Designing a minibinder against a T9SS type A sorting domain-containing protein

The target is a T9SS type A sorting domain-containing protein from Chitinophagaceae.

Target sequence: MINEVLVNPDPFTNAFTLEINCNQNLHAIVRLINAEDRIVKLFSWYLLKGANITSIEDISSTVGGKCRLDVINQDGTLLHTIDVTQSN

Starting binder: NNPFPYDEGNPDYLFPLVYMFLEGVVEGGVTNKRSRRLLKEFVEFMIEEVDDKKKIKKFLEDLIKELDKYGDKYDEYKKILKEAIKELN

This is the structural model for those sequences.
Amino acid sequence: MINEVLVNPDPFTNAFTLEINCNQNLHAIVRLINAEDRIVKLFSWYLLKGANITSIEDISSTVGGKCRLDVINQDGTLLHTIDVTQSN
Amino acid sequence: NNPFPYDEGNPDYLFPLVYMFLEGVVEGGVTNKRSRRLLKEFVEFMIEEVDDKKKIKKFLEDLIKELDKYGDKYDEYKKILKEAIKELN
């Protein structure tokens, strides 16, 4: 379902561009989890087949470090996960 | 290219997100441990972000009513929602 997930820049400070490439339409949930294992961004996104691009902004930088970005199907299935690094 | 109901200044977008997730697990007949943990985490995030506790309570109560339509199949999800309501009180 998900061909790739790209974050730019990585490391990021307080914002990044998120690109999700998928081979079918699907309603996803996207979450960003900080180094303290706390959700800092959570939103839904109706992904269209092909490239889907958005900016994620105003990300708290008080913790920094290794973050995890998850793409979750509407039924709770983990479709994709990547590590991304936050500069502090 | 692709709009979504995201507004970092207004957390009310979290209500339809939680509703959509619950609808998805119900349509799929999903009751596993991961889906229950996700519901708990999403509801807890919503409680942290949304100031209006009465609005949250009403929303969670309405979700429980929807789940009641399926008998006892989703009792574990109802338990999670009921515990969240207790935390609001």

Every structure and outcome here reflects a computer model's view of the interface, and none is a laboratory measurement.

Q: Round 1 begins with the starting binder as the parent, meaning the best design so far. True or false: L14N and G24L, both in helix 1, would cost it some predicted binding.

A: True, and the loss is large. In the parent, Leu14 rests against target Leu42, and Gly24 just grazes target Gln74 and Asp75. The variant cannot be placed reliably. Asparagine may spoil a hydrophobic contact, or leucine may crowd the space glycine left, but their effects cannot be separated.

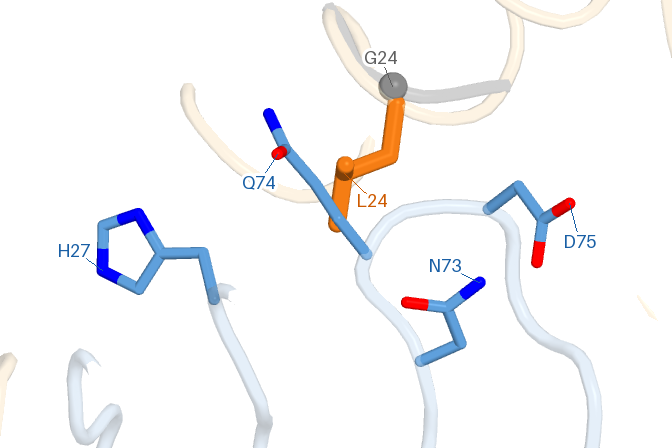
G24L is overlaid on the parent's pose near target His27, Gln74 and Asp75, with the old side chain gray, the new one orange and target residues blue. Here and below, any dashes link polar atoms that lie close in one sampled model; the text counts only contacts that most of the models share.

Q: In round 2, does F4N, in the N-terminal loop, compromise modelled recognition of the target?

A: No, recognition is about the same. Phe4 lies against target Phe43, Trp45 and Thr54. Asn4 loses the tryptophan contact, while binder Asn2 gains a backbone hydrogen bond to that residue. The ring seems dispensable, but the parent stays.

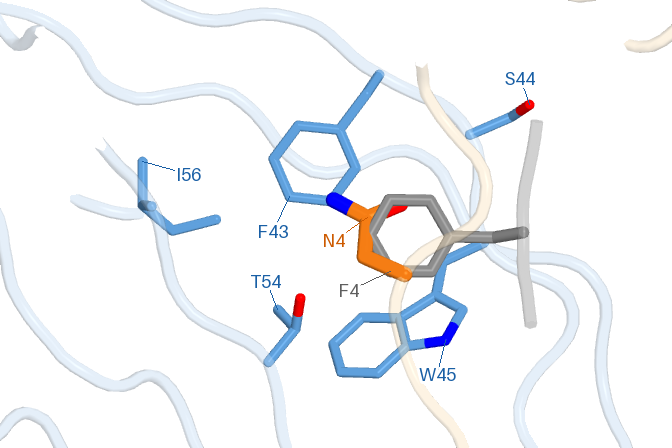
F4N is shown by target Phe43, Trp45 and Thr54, with the parent overlaid on the new pose.

Q: Assuming round 3's variant, L17F in helix 1, were built, would it be expected to beat the parent?

A: Probably not; it would fall far short. Phe17 keeps leucine's contacts with target Leu42, Phe43 and Ser44 and adds Ile29. However, binder Met20 stops packing against target His27, Ile29 and Gln74, which suggests that the larger ring displaces a useful neighbor.

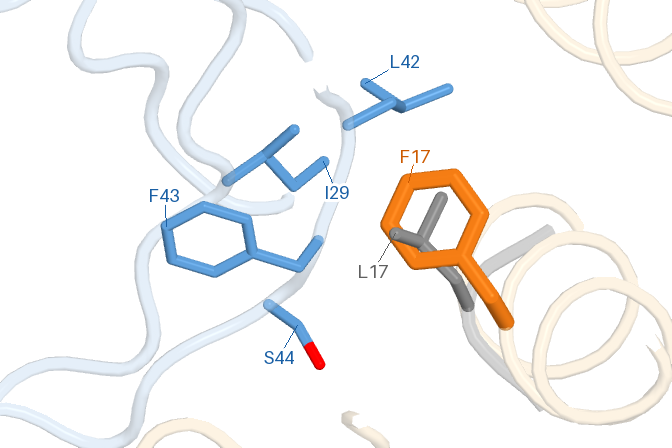
L17F is shown with target Ile29, Leu42, Phe43 and Ser44.

Q: Round 4 tries F21Q in helix 1. Which bin does the prediction put it in: stronger binder, weaker binder or no change?

A: Weaker binder. Phe21 covers target Ile29 and Gly76, whereas Gln21 hydrogen-bonds to the backbone of target Gln74. Binder Met20 and Tyr13 also lose packing. The new polar bond apparently cannot repay the lost hydrophobic cover.

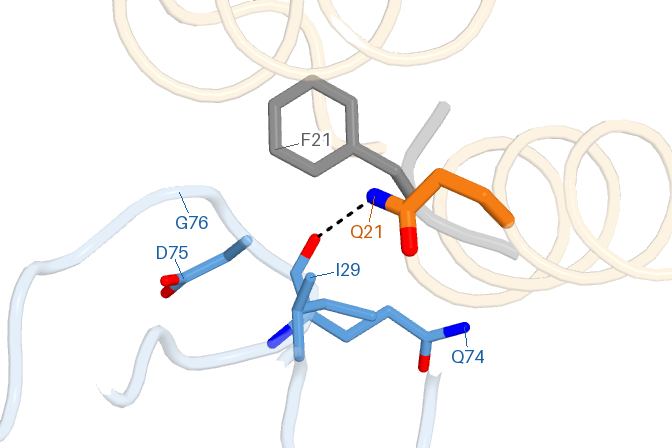
F21Q is shown with target Ile29, Gln74 and Gly76.

Q: In round 5, does F45M, in helix 2, weaken predicted binding?

A: Yes, greatly. Phe45 sits on Ile39 and Leu42 of the target, and with methionine the model finds no trustworthy pose. Both side chains are hydrophobic, so the breadth and rigidity of the ring probably matter.

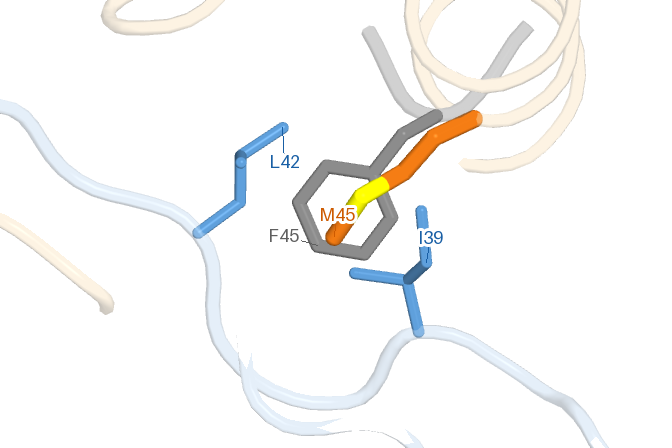
F45M is shown with target Ile39 and Leu42.

Q: True or false: round 6's pair, F21L in helix 1 and E41D in helix 2, would cost some computed binding.

A: True, a great deal is lost. The parent has Phe21 on target Ile29 and Gly76, and a salt bridge from Glu41 to target Arg31. The variant has no dependable pose. Losing the ring is a plausible cause, given round 4, but the shorter acid is not tested separately.

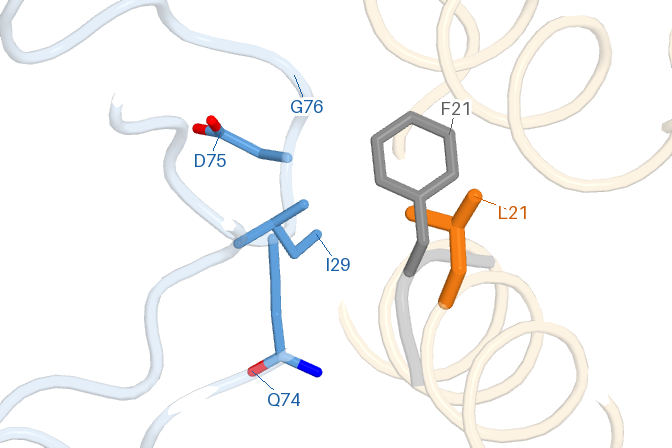
F21L is shown near target Ile29 and Gly76.

Q: Do round 7's loop replacements, F4N and T31V, compromise predicted recognition?

A: No, it is essentially unaffected. This time Asn4 touches target Phe43, Trp45 and Thr54, as phenylalanine does. Binder position 31 makes no lasting target contact as either threonine or valine, which fits the even result. Neither replacement is kept.

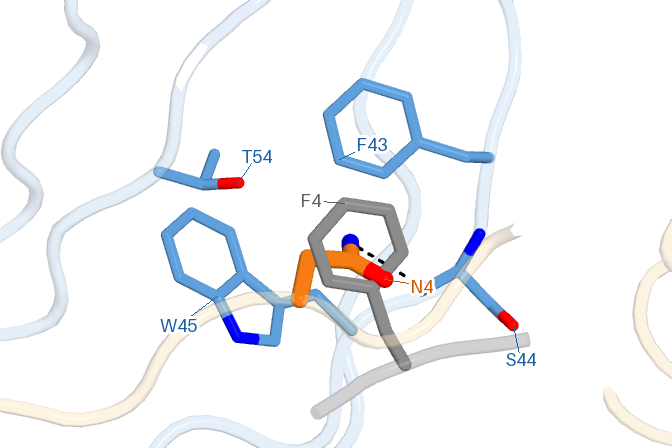
F4N is shown with target Phe43, Trp45 and Thr54.

Q: If round 8's variant were built, with F21W in helix 1 and E41I in helix 2, would the model expect it to outdo the parent?

A: No, it would trail far behind. Trp21 keeps target Ile29 but trades Gly76 for packing and a hydrogen bond at Gln74. Ile41 only brushes target Arg31 and cannot form a salt bridge. Binder Tyr13, Leu17 and Met20 also lose contacts. The bulkier ring, the missing charge or both could be responsible.

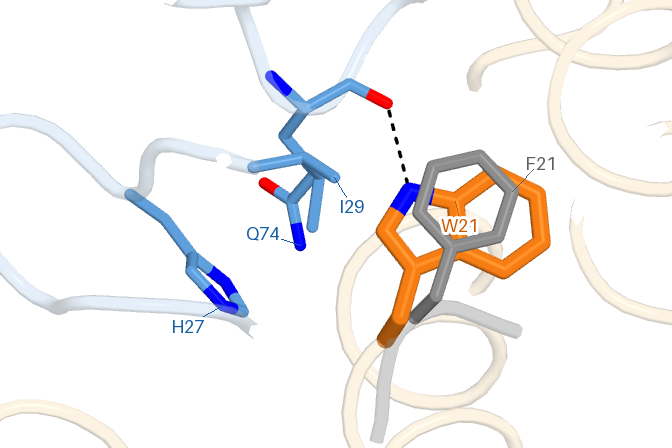
F21W is shown by target His27, Ile29 and Gln74, with the parent overlaid on the new pose.

Q: Round 9 combines V30I, in the loop after helix 1, with E41K in helix 2. Is the prediction stronger, weaker or unchanged?

A: Much weaker, with no convincing pose. In the parent, Val30 hardly reaches target Asp75, while Glu41 pairs with target Arg31. Lysine would turn that attraction into repulsion, making it the likelier culprit, though this pair cannot prove it.

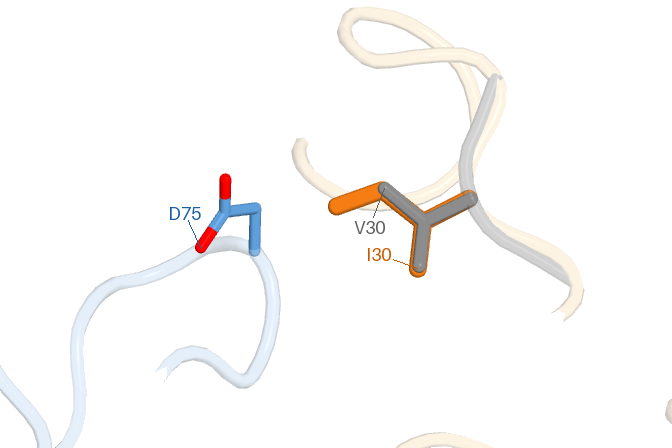
V30I is overlaid on the parent's pose beside target Asp75.

Q: Does round 10's L17V, in helix 1, weaken modelled binding?

A: No, binding looks unaffected, and the parent stays. Val17 keeps target Phe43 but gives up Leu42 and Ser44. Elsewhere, binder Arg34 gains a hydrogen bond to the backbone of target Gly76, and binder Phe45 reaches target Val40. With round 3, this suggests that position 17 tolerates shrinking better than growing.

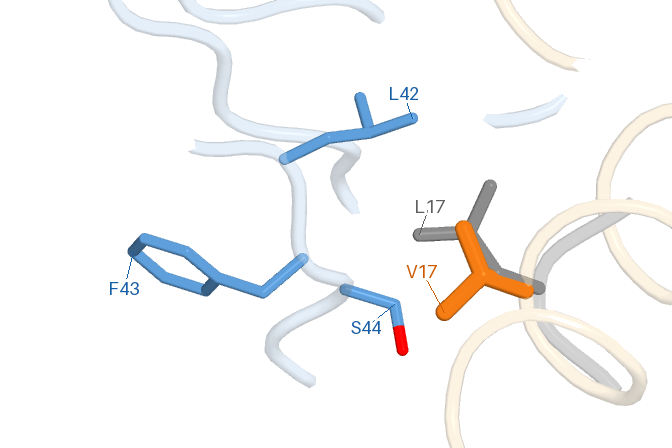
L17V is shown with target Leu42, Phe43 and Ser44.

Q: True or false: Y6S, in the N-terminal loop, would cost some predicted binding in round 11.

A: False; it gains binding and becomes the parent. Tyr6 leans on target Phe43, while Ser6 has no steady contact. Binder Asn1 now hydrogen-bonds to target Trp45 and Tyr46, binder Phe4 reaches target Ile56, and binder Glu8 no longer sits near the like charge of target Asp58. Removing the ring seems to let the loop settle more favorably.

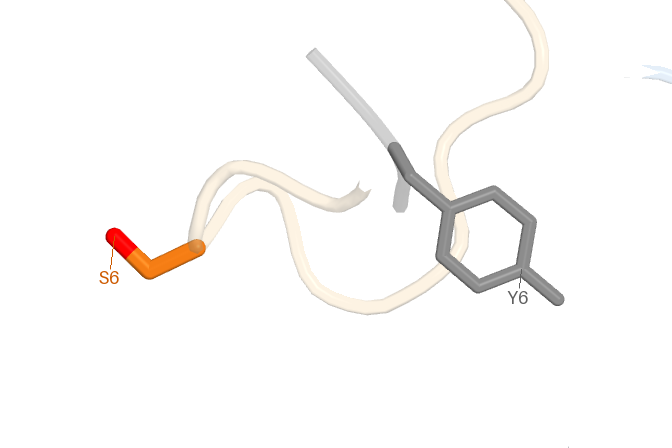
Y6S is shown with the parent overlaid on the new pose and no target residue near enough to draw.

Q: In round 12, does M20L, in helix 1, compromise computed recognition?

A: No, it holds about level, and the replacement is not kept. Leu20 loses methionine's contact with target Ile29 but still packs against His27 and Gln74, with the same backbone hydrogen bond to Gln74. Another hydrophobic side chain of similar size appears sufficient.

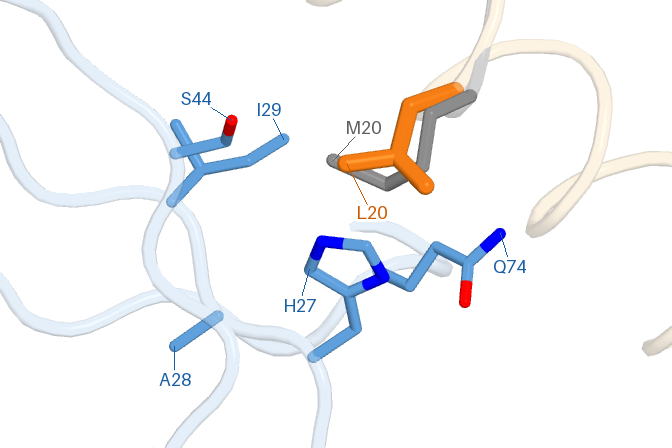
M20L is shown with target His27, Ile29 and Gln74.

Q: Would round 13's variant, with P3L in the N-terminal loop and M20S in helix 1, be expected to beat the parent?

A: Probably not; it would fall well short. Pro3 lies against target Phe43, Trp45 and Thr54. Leu3 instead packs on Tyr46 and Leu48 and bonds through its backbone to Trp45, while binder Asn1 loses its hydrogen bonds. Ser20 keeps the backbone bond to target Gln74 but none of methionine's packing. Either disruption could explain the drop.

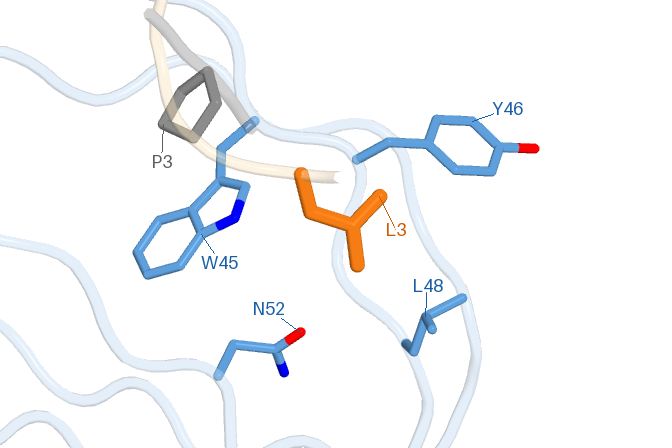
P3L is shown by target Trp45, Tyr46 and Leu48, with the parent overlaid on the new pose.

Q: Sort round 14's pair, F4N in the N-terminal loop and E41D in helix 2, by predicted effect: stronger, weaker or no change.

A: Stronger, and both are carried forward. Asn4 keeps target Phe43 and exchanges Ile56 packing for a hydrogen bond to the backbone of Ser55. Asp41 preserves the salt bridge with target Arg31, and binder Asp7 gains one with target Lys41, although Asn1 loses its contacts. Neither replacement can take sole credit. Since aspartate works here, F21L looks the likelier problem in round 6.

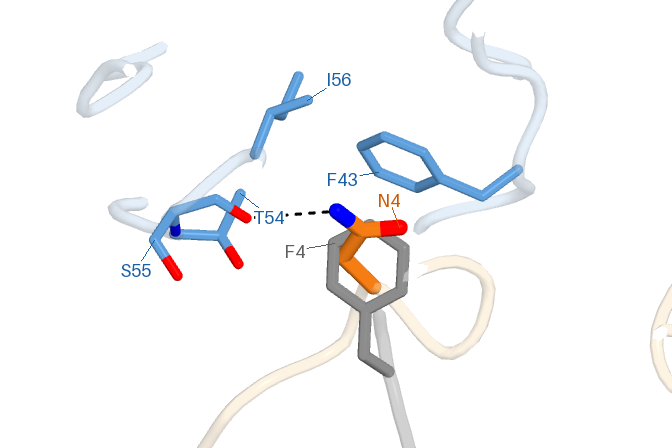
F4N is shown with target Phe43, Ser55 and Ile56.

Q: In round 15, do N4D in the N-terminal loop and F21N in helix 1 weaken predicted binding?

A: Yes, severely, and no reliable pose emerges. Aspartate adds a charge where Asn4 meets target Phe43 and Ser55, and asparagine removes the ring that covers target Ile29 and Gly76. The result fits the earlier losses at position 21, though N4D may contribute.

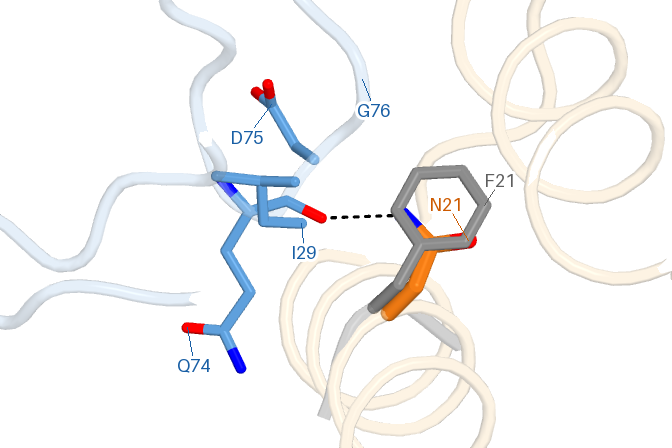
F21N is shown near target Ile29 and Gly76.

Q: True or false: round 16's P5V and E8M, both in the N-terminal loop, would cost some modelled binding.

A: False; binding improves, and this variant becomes the parent. Pro5 only skims target Phe43, whereas Val5 packs against Phe43, Trp45 and Thr54. Met8 also reaches Phe43, where Glu8 has no stable contact. Binder Asn4 shifts to a backbone hydrogen bond with target Tyr46, and binder Ser6 now lies along target Phe43 and Ser44. Together, the replacements seem to cover a hydrophobic patch and align the loop with a target strand.

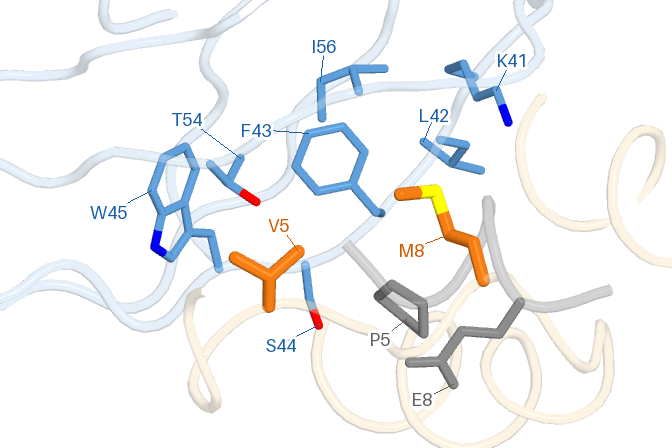
P5V and E8M are shown by target Phe43, Trp45 and Thr54, with the parent overlaid on the new pose.

Q: Do round 17's G28K in helix 1 and E61K in helix 3 compromise predicted recognition?

A: No, it barely changes, so neither is kept. Unlike glycine, Lys28 touches target Asp75, though without a salt bridge. Binder position 61 stays out of steady contact. Both sites are probably too peripheral to matter much.

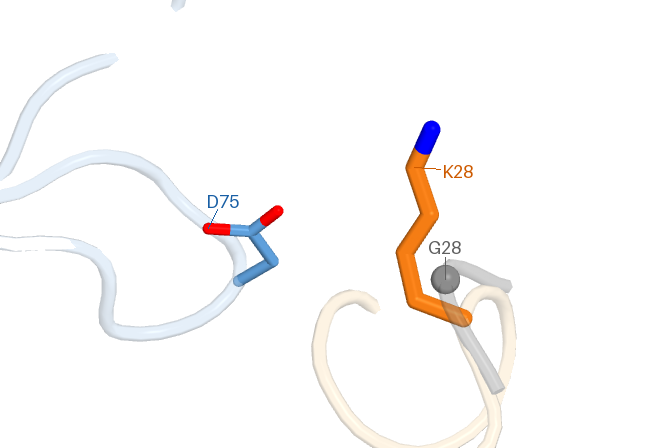
G28K is shown with target Asp75.

Q: Round 18 tries S6Y in the N-terminal loop. If built, would it be expected to beat the parent?

A: Probably not; it would fall far short. Ser6 packs against target Phe43 and hydrogen-bonds to Ser44 through both backbone and side chain. With tyrosine, the model cannot settle on a pose. The starting loop accommodates that ring, but the rearranged loop apparently has no room for it.

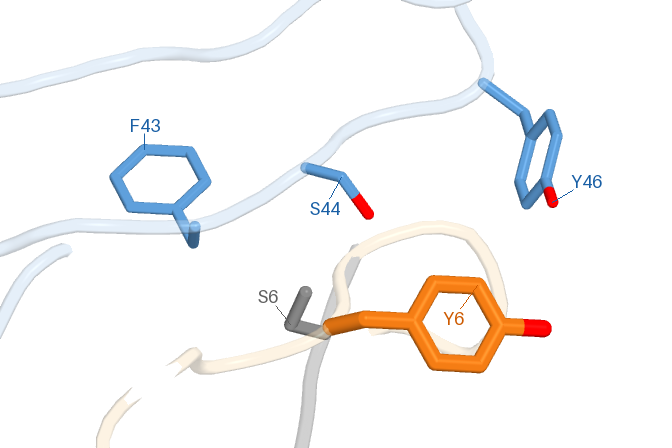
S6Y is shown near target Phe43, Ser44 and Tyr46.

The best design overall comes from round 16. It carries F4N, P5V, Y6S, E8M and E41D, and is predicted to bind far better than the start, with a confidently modelled interface.

Final binder: NNPNVSDMGNPDYLFPLVYMFLEGVVEGGVTNKRSRRLLKDFVEFMIEEVDDKKKIKKFLEDLIKELDKYGDKYDEYKKILKEAIKELN

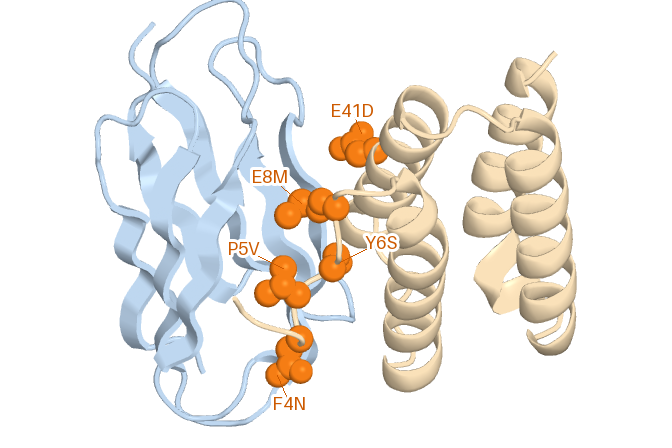
The final complex shows the target in pale blue, the binder in pale orange and side chains that differ from the start as orange spheres.

The predictions favor hydrophobic cover over the target's Ile29, Ile39, Leu42 and Phe43. On the binder, that means keeping Phe21 and Phe45, a modest aliphatic residue at 17, and methionine or leucine at 20. Tyr13, Leu14, Leu38 and Phe42 complete this surface, though none is tested alone. An acid at binder position 41 suits target Arg31. In the N-terminal loop, the model prefers a small serine at 6 bonded to target Ser44, with Asn4 against target Tyr46, and Val5 and Met8 on target Phe43.

The predictions argue against a bulky ring at 6 or 17, methionine at 45 and a polar residue at 21. Less certainly, because they come only in pairs, they also disfavor other hydrophobic residues at 21, serine at 20 and losing the negative charge at 41.